The target is a DUF6471 domain-containing protein from Bacillota; the sequence used here may be a single domain of it.

Target sequence: MNDLKKELKSQMALKGITFTQVIEEMNNRRSKDNQTTIQNINNKITRGTIKYSEVLEILDILSLKVVWLPKED

Its binding site combines a helical surface, including Asp3, Leu4, Glu7, Tyr52, Val55 and Leu59, with a loop around Gly48 and an extended stretch from Leu64 to Asp73. The binder is a 78-residue minibinder that meets this site with β-strands and their connecting loops.

Starting binder: GELLWQSPPIEFGDFSVWLMLIGDKYEVRARDRRTGDRYRARFRTDNPNIRLIAFDADGKILFIKIGDVFYALQLRPQ

Computed backbone of the complex, before any changes:
């Protein structure tokens, strides 16, 4: 339930896009000096320690946006 | 405010993160298990369907899903 991999799998299924296709598109958007692999991203997703910029990349490929929450102090 | 509910800790790499409802606000707490450093943020929502998705340990940014919407939440040192 609190698993990034589970949520991304659900969203990919809804959009008809595979994880492989997402990684390929990330690499298409990135410079050749900043390429990644399925293994690298999958490891970060499994651990739940993926960087904010990487989550934004993936969600953007899936046509999803992220909203900043206003803080309460 | 009064503690009404607290999640068990959820592990994101070297961080333990949990969610609390205190009065009418939610509070997220994070603890670096290696250093003991602590971080938190508070927010309010009327939707109790809250899921902790991912944590960027460098930026101290927590991704949460509330209902059908993805949010980013900046945690601050305590």
């Amino acid at each position: 339930m609190n698993d990034l991999k589970k949520e991304l799998k659900s969203q990919m299924a809804l959009k008809g896009i595979t994880f492989t296709q997402v990684i390929e598109e990330m690499n298409n958007r990135r410079s050749k000096d900043n390429q990644t692999t399925i293994q690298n991203i999958n490891n970060k997703i499994t651990r739940g320690t993926i960087k904010y910029s990487e989550v934004l990349e993936i969600l953007d490929i899936l046509s999803l946006k992220v909203v900043w929450l206003p803080k309460e102090d | 405010g009064e503690l009404l509910w607290q999640s068990p800790p959820i592990e994101f790499g070297d961080f333990s993160v949990w969610l609390m409802l205190i009065g009418d606000k939610y509070e997220v707490r994070a603890r670096d298990r290696r250093t003991g450093d602590r971080y938190r943020a508070r927010f309010r929502t009327d939707n109790p369907n809250i899921r902790l998705i991912a944590f960027d340990a460098d930026g101290k940014i927590l991704f949460i899903k509330i209902g059908d919407v993805f949010y980013a939440l900046q945690l601050r040192p305590q």

Nothing here rests on binding measurements: every structure and every effect is a prediction. Each mutant is built on, and compared with, the best design so far, called the template.

## Phe43Gly

By prediction, the Phe43Gly mutant seems to bind about as strongly as the template. Binder Phe43, in strand 5, rests against target Leu69, whereas glycine only grazes target Glu72. The backbone hydrogen bond from binder Arg42 to Glu72 also disappears, as does packing against Glu72 by binder Lys25 and Arg44. The contacts do not explain why these losses are tolerated. Phe43 stays.

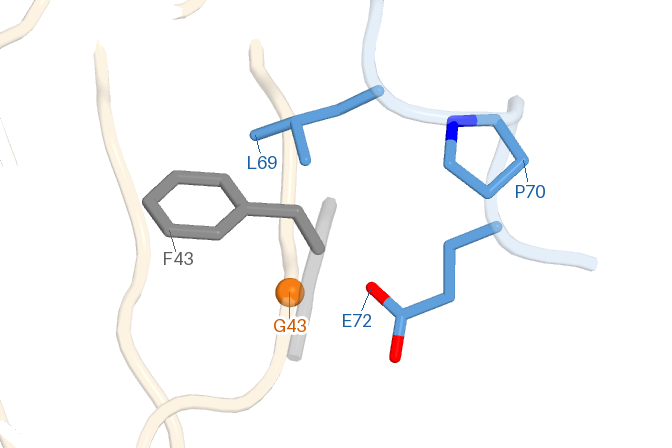
Phe43Gly, with the old side chain in gray, the new residue in orange, and target Leu69, Pro70 and Glu72 in blue. Each close-up shows one of several predicted models, with close polar atoms joined by dashes; a bond that most other predictions lack is treated as absent in the text.

## Arg76Asp

For binding to the target, Arg76Asp is predicted to be beneficial. Arginine in this binder loop places a positive charge near target Lys71, while aspartate forms a salt bridge with it. Binder Ala41 and Leu73 now also touch that lysine, and the backbone of binder Gln74 hydrogen-bonds to it. Turning repulsion into attraction probably lets the lysine settle against the binder. This mutant becomes the template.

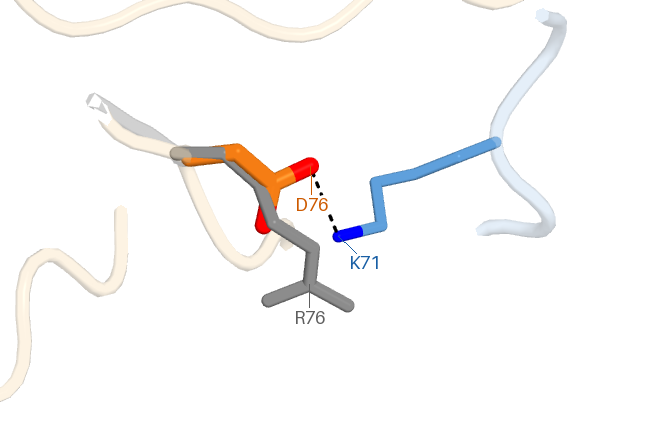
Arg76Asp beside target Lys71.

## Ala72Ser

Ala72Ser registers as a computed improvement on the template. Binder Ala72, in strand 8, lies against target Tyr52 and Trp68, and its backbone pairs with target Val67 and Leu69. Serine keeps all of this and adds a hydrogen bond to Tyr52, suggesting that a small polar group suits the space. Elsewhere, binder Gly13 gains a backbone hydrogen bond with target Gly48, and binder Ile53 loses touch with target Asp3. Ser72 is carried forward.

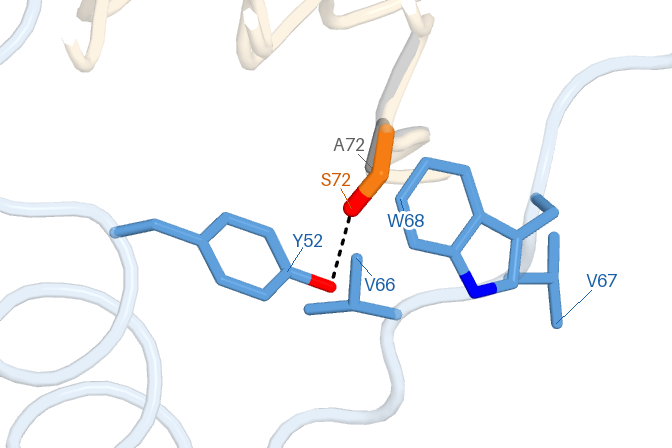
Ala72Ser with target Tyr52, Val66, Val67 and Trp68.

## Phe63Trp

The predicted binding outlook for Phe63Trp is negative relative to the template. Binder Phe63, in strand 7, sits among target Tyr52, Val55, Leu56, Leu59 and Val66. Tryptophan reaches the same residues, but binder Phe70 loses contact with Val66. The larger ring may crowd a hydrophobic patch that phenylalanine already fills well. The template keeps Phe63.

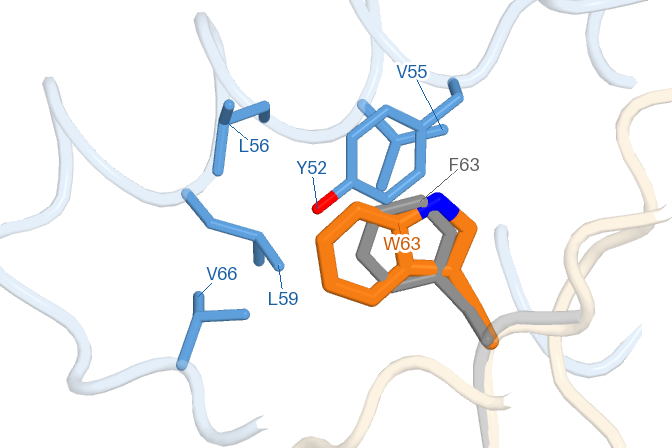
Phe63Trp among target Tyr52, Val55, Leu56, Leu59 and Val66.

## Phe70Leu

The Phe70Leu mutant's affinity is estimated to be lower than the template's. At this strand 8 position, both residues touch target Leu59 and Val66 and pair with the backbone of target Val67, but only phenylalanine reaches target Glu7. Its broad ring probably covers the helical surface more fully, and renewed contact between binder Ile53 and target Asp3 does not appear to compensate. Phe70 is retained.

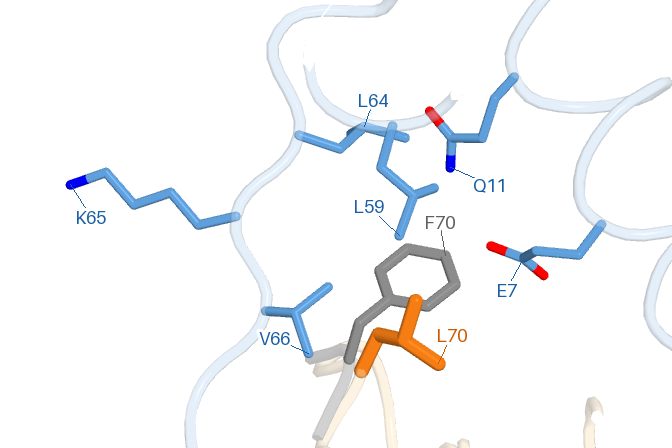
Phe70Leu with target Glu7, Gln11, Leu59 and Val66.

## Leu73His

In the Leu73His mutant, the modelled interaction with the target is weakened. Histidine, like the leucine it replaces in strand 8, contacts target Leu69 and Lys71. However, binder Ala41 parts from Lys71, binder Phe70 parts from target Val66, and binder Gly13 loses its bond with target Gly48. A polar ring may be a poor match for Leu69 and the hydrocarbon stem of Lys71. The mutation is dropped.

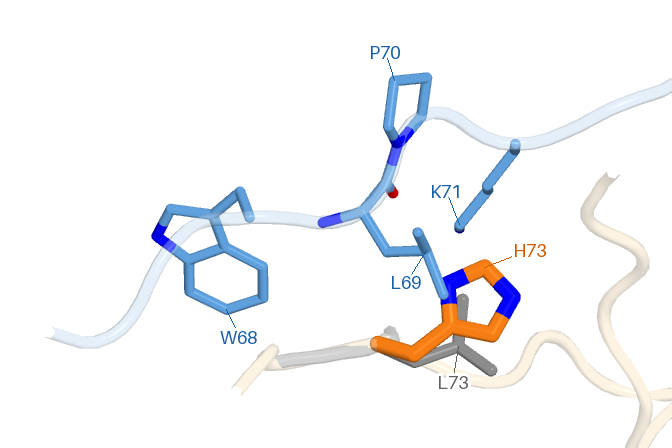
Leu73His with target Trp68, Leu69, Pro70 and Lys71.

## Tyr71Ile

As modelled, the Tyr71Ile mutant seems to bind less strongly than the template. Binder Tyr71, in strand 8, spans target Val67 and Leu69. Isoleucine touches only Leu69, and binder Ile66 loses its own contact with that residue. Although isoleucine generally suits β-strands, it apparently lacks the reach to cover both target side chains. Tyr71 stays.

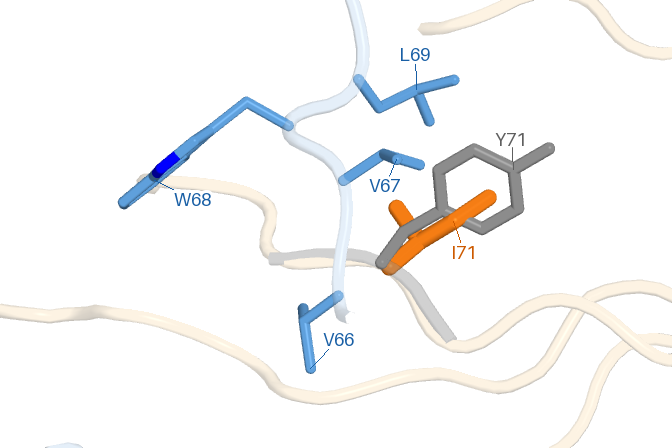
Tyr71Ile alongside target Val66, Val67, Trp68 and Leu69.

## Leu73Val

For binding, Leu73Val is expected to be inconsequential. Valine is shorter than leucine but preserves the strand 8 contacts with target Leu69 and Lys71, so aliphatic character may matter more here than length. The bond between binder Gly13 and target Gly48 is lost here too, making it an unlikely sole explanation for the histidine result. The template is unchanged.

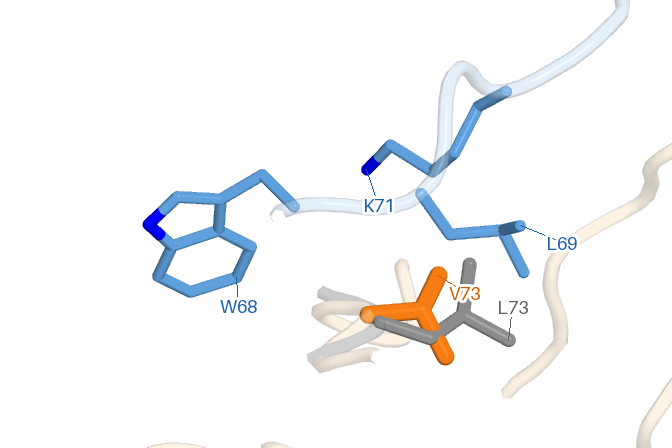
Leu73Val with target Trp68, Leu69 and Lys71.

## Phe12Trp

Phe12Trp registers no real change from the template in computed binding. Either aromatic ring extends from binder strand 2 to lie against target Gly48, although with tryptophan the neighboring binder Gly13 loses its backbone bond to that residue. The extra ring area finds no new partner, which may be why it adds nothing. Phe12 remains.

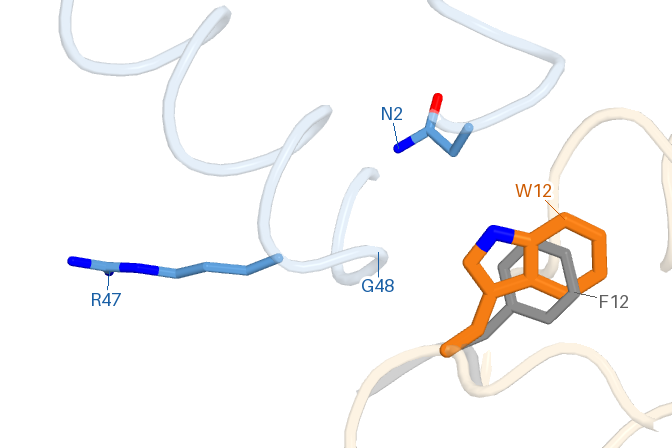
Phe12Trp near target Asn2, Arg47 and Gly48.

## Arg44Leu

The predicted binding outlook for Arg44Leu is neutral. Binder Arg44, in a loop, lies along target Glu72 and forms a salt bridge with it. Leucine keeps the contact without the charge pairing, and a salt bridge between binder Arg51 and target Asp3 also goes. These ion pairs may contribute little, as is common where water competes for the charges. The template keeps Arg44.

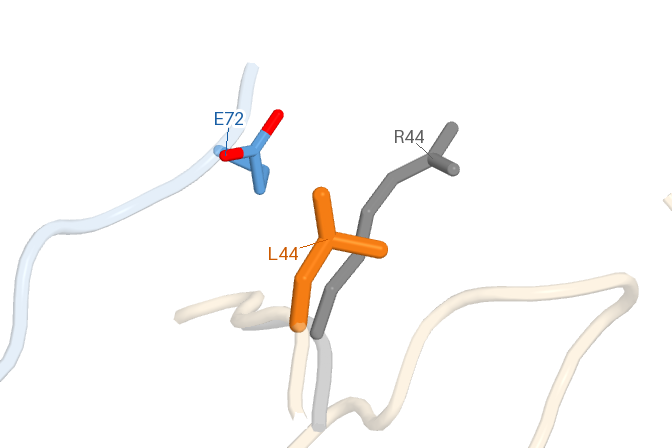
Arg44Leu beside target Glu72.

## Arg44Thr

The Arg44Thr mutant's affinity is estimated to be close to the template's. Threonine still touches target Glu72 and replaces the salt bridge with a hydrogen bond. Since a small polar residue and a hydrophobic one fare alike, this loop position seems not to need a positive charge. The mutation is not carried forward.

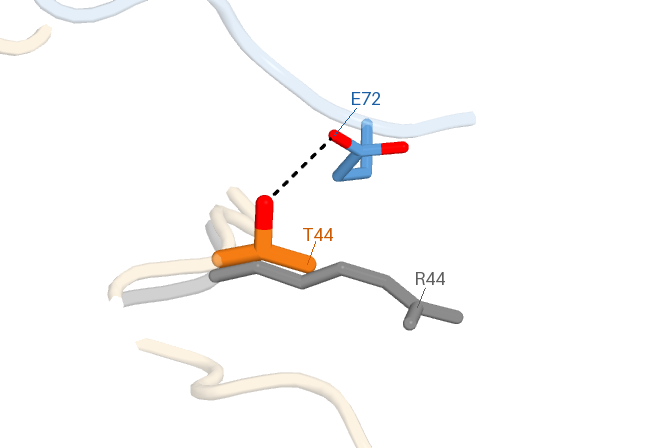
Arg44Thr beside target Glu72.

## Leu73Ile

In the Leu73Ile mutant, the modelled strength of the interaction is preserved. Isoleucine takes over leucine's contacts with target Leu69 and Lys71, consistent with a preference for aliphatic side chains here. Binder Gly13 loses its bond with target Gly48, and binder Ser72 loses both its hydrogen bond and its packing with target Tyr52. Why this costs nothing apparent is unclear, and it cautions against attributing serine's benefit to that hydrogen bond alone. Leu73 stays.

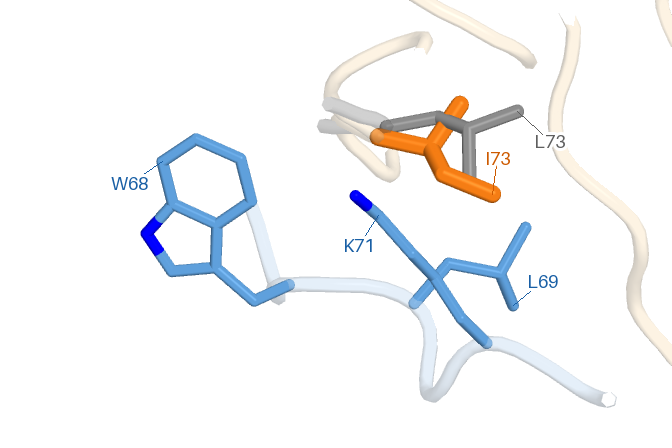
Leu73Ile with target Trp68, Leu69 and Lys71.

## Ile53Leu

By prediction, the Ile53Leu mutant seems to bind more strongly than the template. Binder Ile53, in strand 6, touches target Leu4; leucine touches target Asp3 as well. Binder Phe63 also comes into contact with Leu4, while binder Arg51 gives up its salt bridge with Asp3. The old and new side chains are isomers, so the gain probably comes from shape: moving the branch outward may allow closer packing around Leu4. This mutant becomes the template.

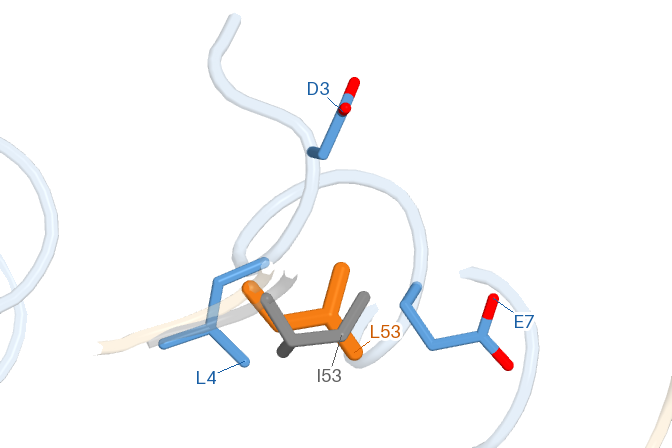
Ile53Leu with target Asp3, Leu4 and Glu7.

## Arg44Trp

For binding to the target, Arg44Trp is predicted to make little difference. Tryptophan leans on target Glu72 as arginine does, but cannot form the salt bridge, which binder Lys25 now supplies. That exchange may compensate, though the leucine and threonine mutants suggest that this loop position is simply permissive. Arg44 is retained.

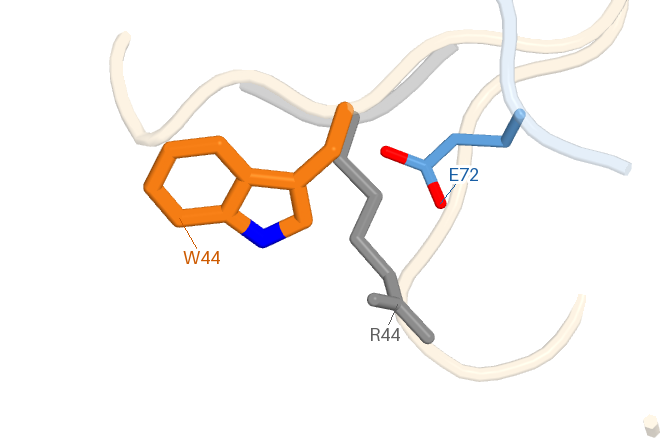
Arg44Trp beside target Glu72.

## Lys25Gly

Lys25Gly comes out level with the template in computed binding. Binder Lys25, in strand 4, touches target Glu72, whereas glycine makes no lasting contact with the target. Binder Arg42 gains a salt bridge with Glu72 and loses its hydrogen bond to the backbone of target Asp73. The target's acidic end appears to accept several arrangements of partners. Lys25 stays.

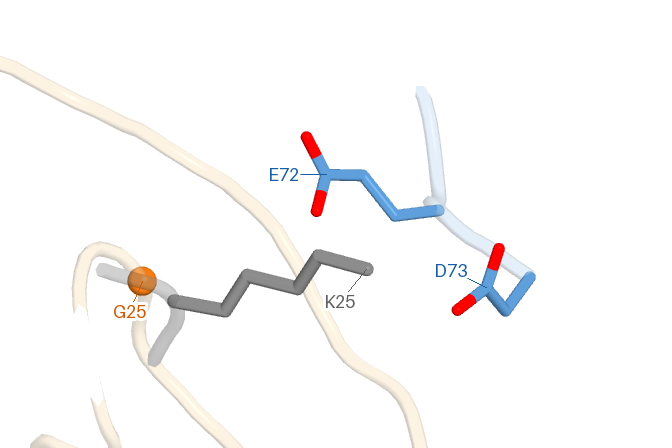
Lys25Gly near target Glu72 and Asp73.

## Ala54Asp

The predicted binding outlook for Ala54Asp is negative relative to the template. Binder Ala54, in strand 6, only brushes target Leu4, Ile50 and Val55. Aspartate presses against Leu4, bringing a charge into hydrophobic surroundings where shedding its water is probably costly.

Other contacts shift too. Binder Leu53 reaches target Glu7, and binder Ala57 touches target Thr49 and pairs with the backbone of Ile50. Meanwhile, binder Phe12 leaves target Gly48, and binder Gly13 loses its backbone bonds with target Arg47 and Gly48. The template keeps Ala54.

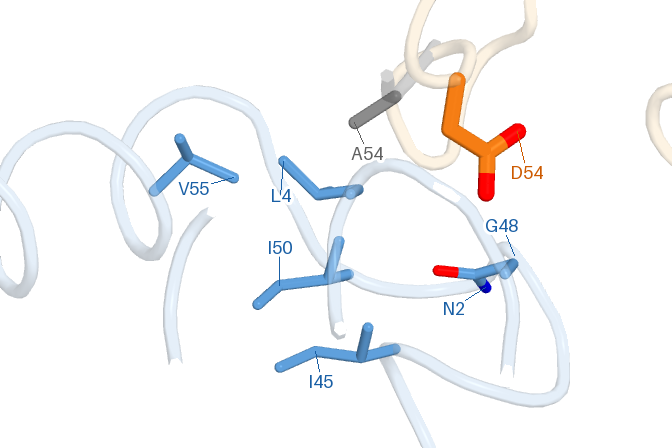
Ala54Asp among target Leu4, Gly48, Ile50 and Val55.

## The resulting design

The best design overall carries Arg76Asp, Ala72Ser and Ile53Leu. It is predicted to bind far better than the starting binder, and its interface is modelled with confidence.

Final binder: GELLWQSPPIEFGDFSVWLMLIGDKYEVRARDRRTGDRYRARFRTDNPNIRLLAFDADGKILFIKIGDVFYSLQLDPQ

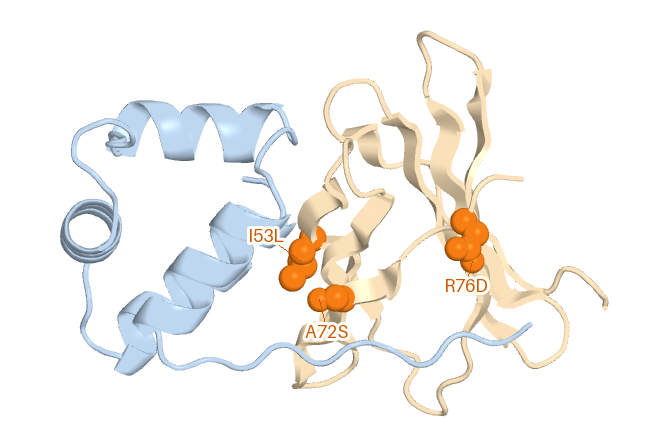
The whole final complex, with the target in pale blue, the binder in pale orange, and side chains that differ from the start as orange spheres.

The predictions favor a binder whose strand 8 pairs, through positions 70 and 72, with the backbone of target Val67 and Leu69. Along that strand they favor aromatic rings at 70 and 71, serine at 72 beside target Tyr52, and leucine, valine or isoleucine at 73. Against the target's helices, they favor binder Phe63, Leu53 and a small, uncharged Ala54. At binder position 76, an acidic side chain complements target Lys71.

Binder positions 12, 25, 43 and 44 tolerate the substitutions tried, without predicted gain. The choices the predictions disfavor are a positive charge at 76, a negative charge at 54, a bulkier ring at 63, a polar ring at 73, and smaller aliphatic replacements for the rings at 70 and 71.